# Mutating a minibinder against an archaeal SLT domain protein

The target is a transglycosylase SLT domain protein from an uncultured archaeon, possibly a single domain of the full protein.

Target sequence: MKKLLFVIFMLCSAAAWAQDIYDNAELVTGCPAWILRGIAGTESGYNPAAVGDDGISVGMFQINERYHDERARKYGEYNPYNSEQAVLIAGYIMADNIRRLSDILDAIAAYRQGVTGVRKHGRTEWYVNKVYKYGVKKYHE

Starting design: DIARKKRVLRNMLDTLEDLINNGGDPKVIEIFIEAVARLIKKWGVDDPEIKERYEELVKKYLS

In silico complex, binder last:
């Protein structure tokens, strides 16, 4: 009896907390939620435990672990495998890209290439197309 | 770099612990359980703190 009531209460509380992490990150950082969904899909297939480049690219957003301390100082401490935290870091990175490049598609490409890489070589269209595919097209399917 | 690899594992274990303690999605918990075991083996990490913590968390989840 008590365990069933506790489970029902916890399920109701969990449902109240089932807020879209991408929408929250947009409110906090200004980066559009569809871009963050697209990056998550493109970078990891929505896998919060993803580890690439022998531990350099980490979590659902494949954040570069080498810059962890710098980003923690700028945006606050975070665990890149906690997707509620990692999406905020990805959002802050994207907000900076948008400010620095002014073109939203260039800013998206800069998540992979860096701002310097986009300025020197132009944006990589396949990456932008894949972000759009996951963030808009696949999301609505 | 072994220090980076240990940091990766500790951060994944922090997330695994939070998920287990807060009633997280079992599918996500099991993804982290598999990923940590795989990386410990792949990287040859011989750190008793990391290995013992992993085993304790898995035991807690299965209990």
């Amino acid at each position: 009896m008590k365990k069933l009531l506790f489970v029902i209460f916890m399920l109701c509380s969990a449902a109240a907390w089932a807020q879209d992490i991408y929408d929250n990150a947009e409110l906090v950082t200004g980066c559009p939620a569809w871009i963050l969904r697209g990056i998550a899909g493109t970078e990891s297939g929505y896998n919060p435990a993803a580890v690439g480049d022998d531990g350099i690219s980490v979590g659902m957003f494949q954040i570069n672990e080498r810059y962890h301390d710098e980003r923690a100082r700028k945006y606050g401490e975070y665990n890149p495998y906690n997707s509620e935290q990692a999406v905020l870091i990805a959002g802050y990175i994207m907000a900076d890209n948008i400010r620095r490049l002014s073109d939203i598609l260039d800013a998206i490409a800069a998540y992979r290439q860096g701002v310097t890489g986009v300025r020197k070589h132009g944006r990589t269209e396949w990456y932008v197309n894949k972000v759009y595919k996951y963030g808009v097209k696949k999301y609505h399917e | 770099d072994i220090a980076r690899k240990k940091r990766v594992l500790r951060n994944m274990l922090d997330t695994l612990e939070d998920l287990i303690n807060n009633g997280g999605d079992p599918k996500v918990i099991e993804i982290f359980i598999e990923a940590v075991a795989r990386l410990i083996k792949k990287w040859g990490v011989d750190d008793p703190e990391i290995k013992e913590r992993y085993e304790e968390l898995v035991k807690k989840y299965l209990s």

The 63-residue binder rests two helices against a site made mostly of loops. On binder helix 1, R4, K5 and R7 meet the target's acidic D54 and E65, while V8 lies against target G55 and N11, M12 and T15 gather around target Y81. On helix 2, F32 covers target P48, A49 and Y81, and L39 and W43 rest on target V51, with W43 also hydrogen bonding to D54.

All structures and effects on binding here are computed estimates, and none has been measured. Mutations are always in the binder, and each variant is built on and compared with the reference, the best design so far.

## 1. F32Y

F32, on helix 2, lies against target P48, A49 and Y81. The F32Y mutant is predicted to bind much less avidly than the reference. No reliable bound arrangement emerges, so its contacts cannot be read. The added hydroxyl may be hard to accommodate where the ring meets this largely nonpolar patch.

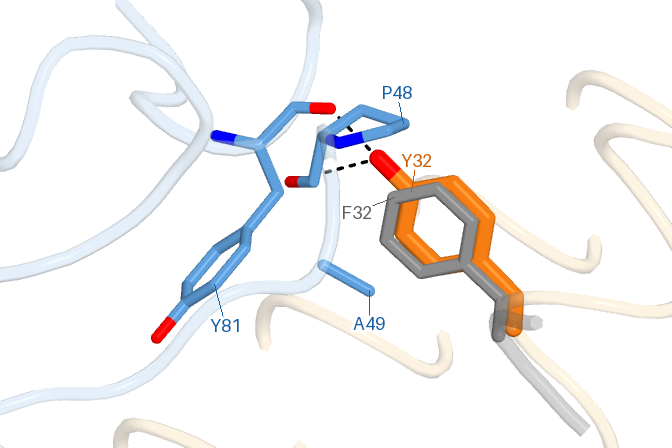
F32Y beside target P48, A49 and Y81, with the old side chain gray, the new one orange and target residues blue. Here and below, any dashes link polar atoms that lie close in one sampled model; the discussion ignores those that don't recur across predictions.

## 2. R4I

R4, on helix 1, hydrogen bonds to the backbone of target D54 and leans on I56 and E65. The prediction for R4I is far weaker binding. The variant finds no convincing placement on the target. Isoleucine is short, branched and uncharged, so it probably cannot replace arginine's reach and polarity between acidic residues.

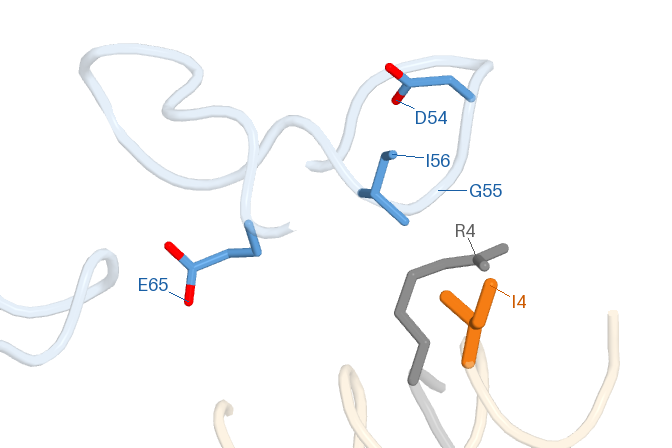
R4I with target D54, G55, I56 and E65.

## 3. A35L

A35, on helix 2, only grazes target A49. When A35L is applied, binding is expected to weaken sharply. How this variant would dock is left uncertain. A light contact need not mean spare room, and leucine plausibly crowds the target loop.

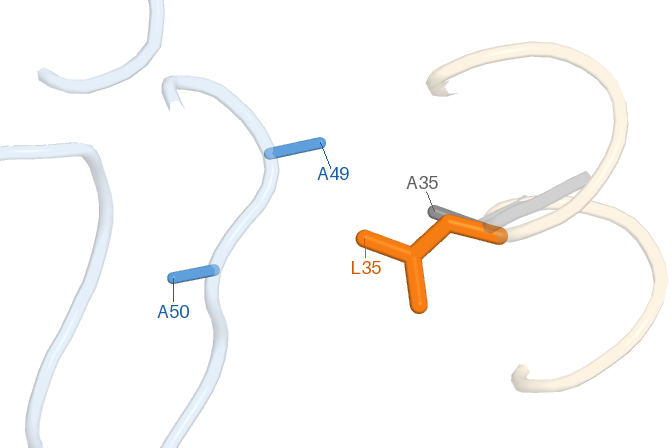
A35L near target A49 and A50, with the variant laid onto the earlier design's pose.

## 4. R7K

R7, on helix 1, forms a salt bridge with target E65. The R7K mutant is predicted to bind about as well as the reference. Lysine gives up the bridge and just brushes target H68. Binder N11 gains contact with target N79, while M12 loses V51. The bridge seems dispensable here, at least with the positive charge retained. The starting design remains the reference.

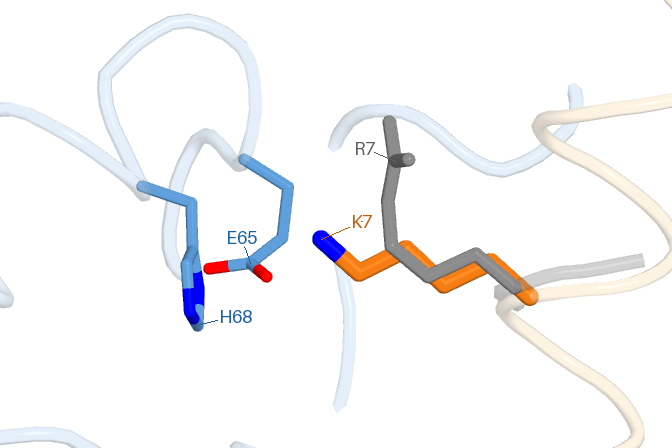
R7K with target E65 and H68.

## 5. I2L+I31L

I2, on helix 1, makes no lasting target contact, and I31, on helix 2, lightly touches target N47 and A49. Together, the mutations are predicted to improve binding. L2 still has no steady partner, L31 settles against N47, and binder R4 loses contact with target I56.

Leucine branches farther from the backbone than isoleucine, which may help it reach N47, and it generally suits helices better. Neither mutation is tested alone, so the credit cannot be divided. Both enter the reference.

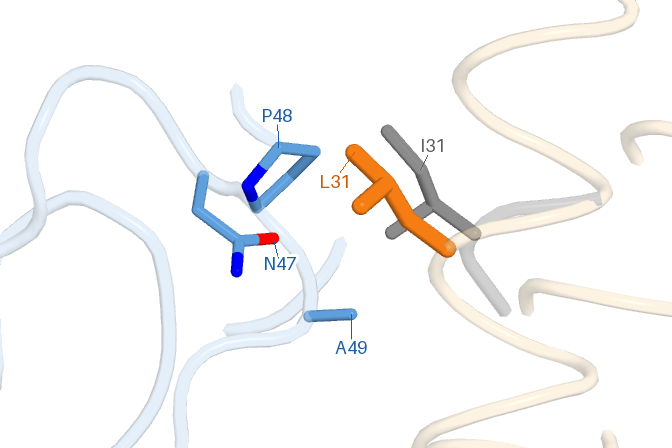
I31L with target N47, P48 and A49.

## 6. M12E

M12, on helix 1, nestles among target A49, V51 and Y81. With M12E, predicted binding weakens greatly. Glutamate keeps only Y81, and the binder shifts. Its K5 and R7 lose their salt bridges to target D54 and E65, and R4 leaves E65. Placing a charge in a hydrophobic patch is probably costly enough to unseat the neighboring contacts too.

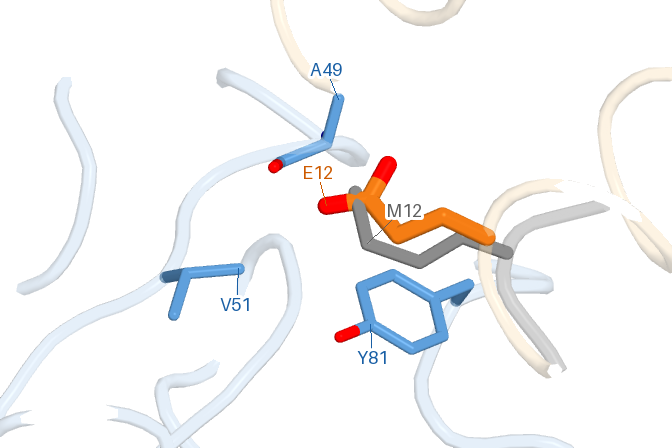
M12E with target A49, V51 and Y81.

## 7. A35G

A35 has only its glancing contact with target A49. The A35G mutant is expected to bind much as the reference does. Glycine makes no persistent target contact. Taken with A35L, this suggests that the methyl group contributes little and the position mainly needs to stay small. Alanine stays.

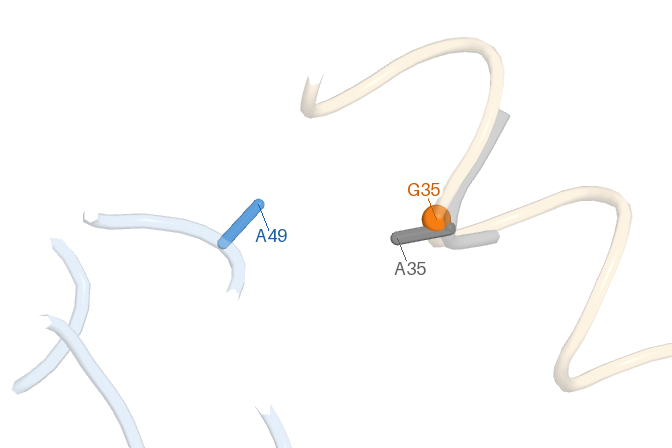
A35G next to target A49.

## 8. V8H

V8, on helix 1, sits at the edge of contact with target V51, G55 and Y81 in the current reference. The prediction for V8H is tighter binding. Histidine rests against target V58, E65 and Y81 and hydrogen bonds to Y81 and the G55 backbone. Binder T15 gains a hydrogen bond to the Y81 backbone, although R4 loses E65 and W43 loses G55.

The likely benefit is a side chain that reaches polar partners valine cannot bond with. V8H is carried forward.

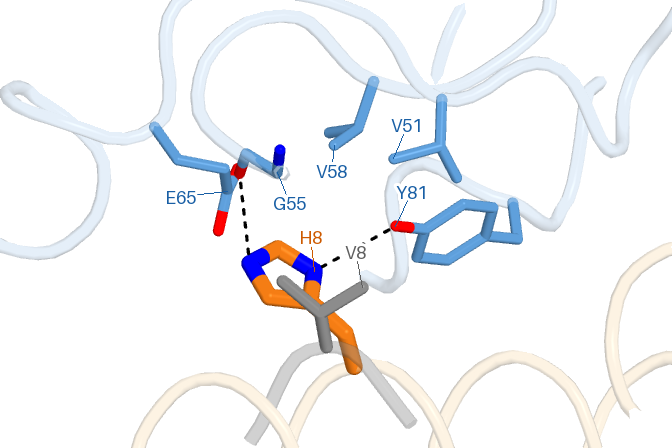
V8H among target V51, G55, V58, E65 and Y81.

## 9. N11W

N11, on helix 1, touches target N79 and Y81, and its backbone hydrogen bonds to N79. When N11W is applied, predicted binding strengthens. Tryptophan keeps these contacts and extends to target H68 and P80. Binder R7 adds a salt bridge to target D69, R4 regains E65, and H8 trades its G55 hydrogen bond for one to E65.

The broad indole ring probably covers histidine, proline and tyrosine surfaces that asparagine is too small to span. N11W joins the reference.

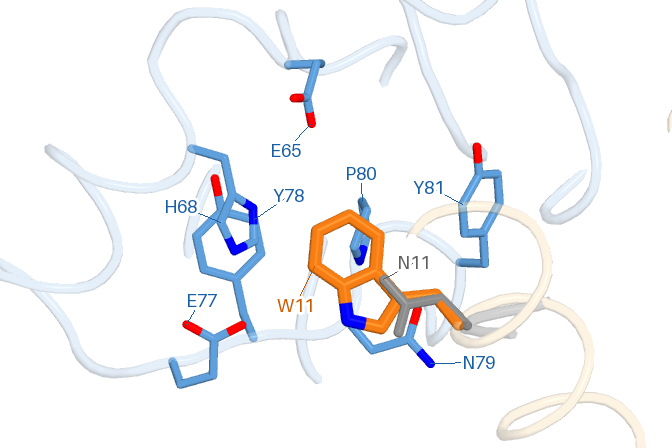
N11W with target E65, H68 and the stretch from E77 to Y81.

## 10. F32Y

F32 still lies against target P48, A49 and Y81, now in a binder carrying H8 and W11. This F32Y mutant is predicted to bind less avidly than the reference. Tyrosine keeps P48 and A49 but exchanges packing against Y81 for a hydrogen bond to its backbone. Binder T15 loses its own bond to that backbone and its packing against Y81, and M12 loses target V51.

The hydroxyl may displace T15 and disturb the local fit. The penalty is milder than in variant 1, but phenylalanine is favored in both backgrounds.

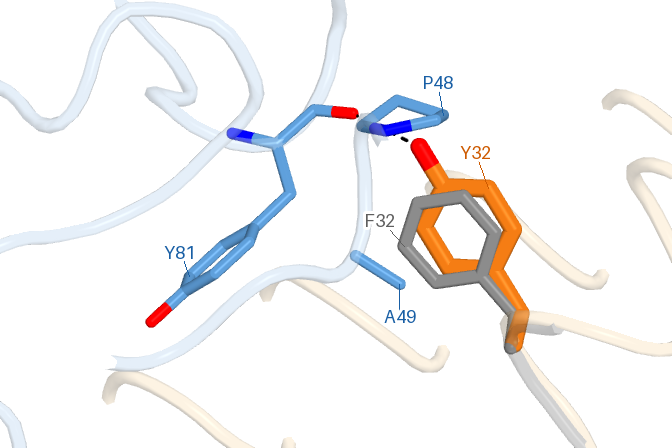
F32Y with target P48, A49 and Y81.

## 11. W11A

W11 spreads over target H68, N79, P80 and Y81. The prediction for W11A is weaker binding. Alanine retains the backbone hydrogen bond to N79 and touches Y81, but the remaining packing disappears, along with binder R7's bridge to target D69 and H8's bond to E65. Those same links arrived with tryptophan, which suggests that the ring both covers surface and helps position its neighbors.

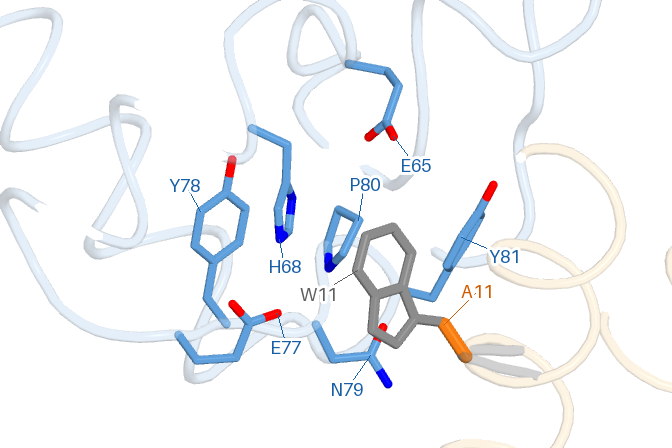
W11A with target E65, H68 and the stretch from E77 to Y81.

## 12. L31Y+F32W

On helix 2, L31 rests on target N47, and F32 on P48, A49 and Y81. When L31Y+F32W is applied, binding is expected to fall steeply. No dependable complex is obtained. Enlarging adjacent side chains may overcrowd this loop, in keeping with the F32Y results, but either mutation or both could be responsible.

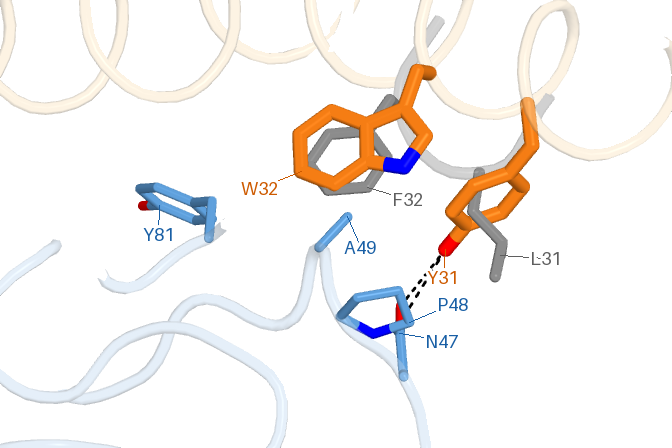
L31Y+F32W with target N47, P48, A49 and Y81.

## 13. H8N

H8 contacts target V58, E65 and Y81, hydrogen bonding to E65 and Y81. The H8N mutant is predicted to bind about as avidly as the reference. Asparagine keeps both its packing and its bond with Y81 and picks up the G55 backbone. Binder R4, R7 and W11 gain contact with target I56, H68 and E65, respectively, while L31 loses N47.

Hydrogen bonding, which histidine and asparagine offer and valine lacks, appears to matter more here than the ring. H8 is retained.

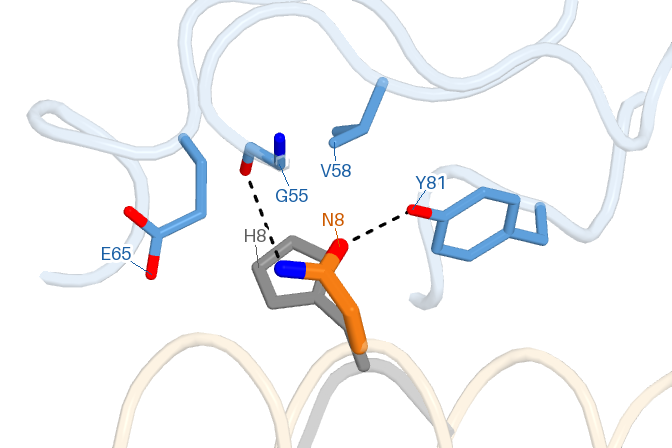
H8N with target G55, V58, E65 and Y81.

## 14. T15A

T15, on helix 1, hydrogen bonds to target N79 and the Y81 backbone and also leans on Y81. For T15A, predicted binding is essentially unchanged. Alanine keeps only the packing against Y81. The hydroxyl's bonds may be worth little more than bonds to water, or alanine's preference for helices may offset their loss. T15 stays.

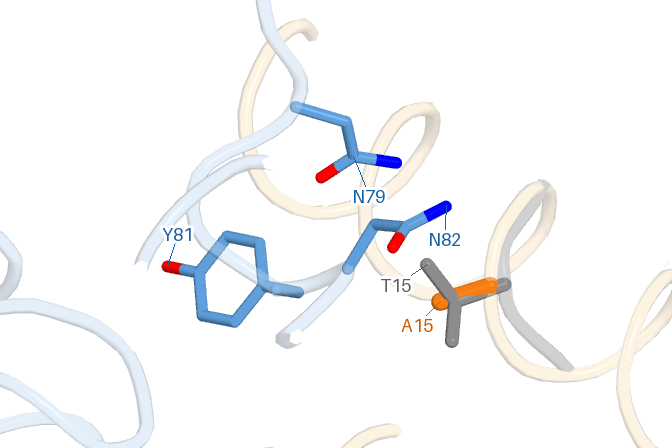
T15A with target N79, Y81 and N82.

## 15. K5H

K5, on helix 1, forms a salt bridge with target D54. When K5H is applied, binding is expected to stay about the same. Histidine, shorter and mostly neutral, only skims D54. The bridge may be exposed to water, where charge pairs often add little. The reference keeps K5.

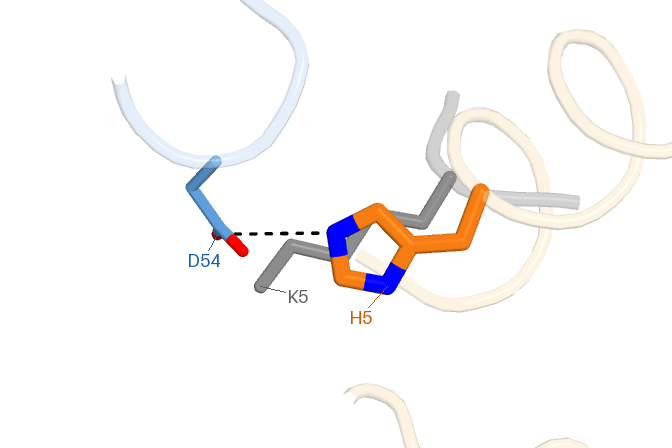
K5H beside target D54.

## 16. D14E

D14, on helix 1, makes marginal contact with target N79. The D14E mutant is predicted to match the reference in binding. Glutamate touches N79 just as faintly, so the extra length apparently finds nothing useful at this edge of the site. D14 is kept.

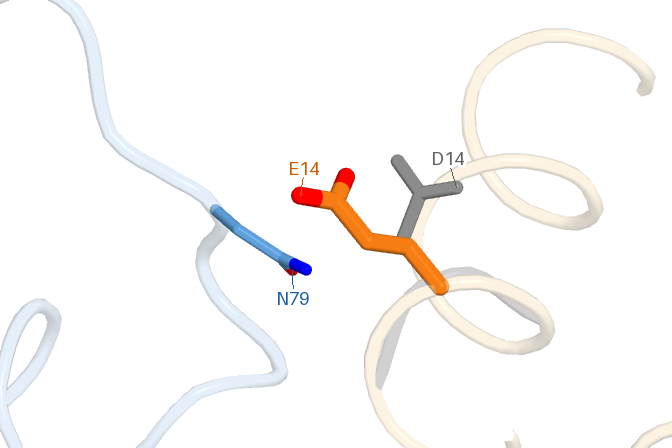
D14E beside target N79.

## The resulting design and what the target favors

The best design is variant 9, which carries I2L+V8H+N11W+I31L. It is predicted to bind far better than the starting design, and its interface is modelled with confidence.

Final design: DLARKKRHLRWMLDTLEDLINNGGDPKVIELFIEAVARLIKKWGVDDPEIKERYEELVKKYLS

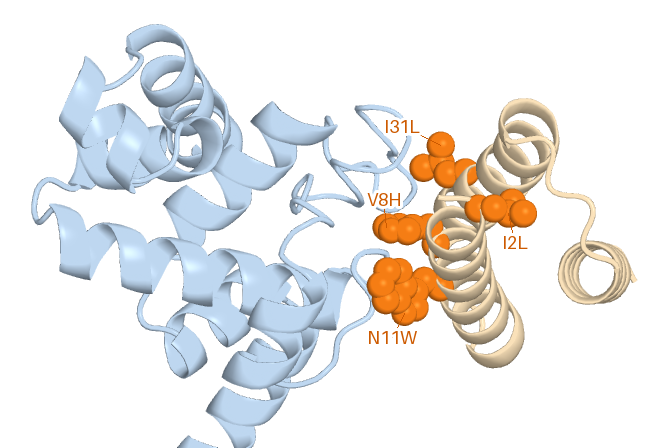
The whole final complex, with the target pale blue, the binder pale orange and side chains that differ from the start as orange spheres.

The predictions favor a binder that surrounds target Y81, chiefly through positions 8, 11, 12 and 32. Position 11 does best with a broad aromatic, tryptophan, reaching across target H68, N79, P80 and Y81. Position 8 favors a hydrogen-bonding side chain, histidine or asparagine. Position 12 suits hydrophobic methionine against target A49 and V51, and position 32 suits phenylalanine against P48 and A49.

Around this core, the predictions favor arginine over isoleucine at binder position 4, near target E65, and a small residue at 35, facing A49. Leucines at 2 and 31 are supported only as a pair. Binder L39 and W43 cover target V51 but remain untested. The substitutions tried at 5, 7, 14 and 15 change little, even where they remove a salt bridge or hydrogen bond.

The changes to avoid, by these predictions, are a negative charge at binder position 12, a short hydrophobe at 4, loss of the ring at 11, a hydroxyl on the ring at 32, and added bulk facing the target's N47 to A49 loop, whether at 35 or at 31 and 32 together.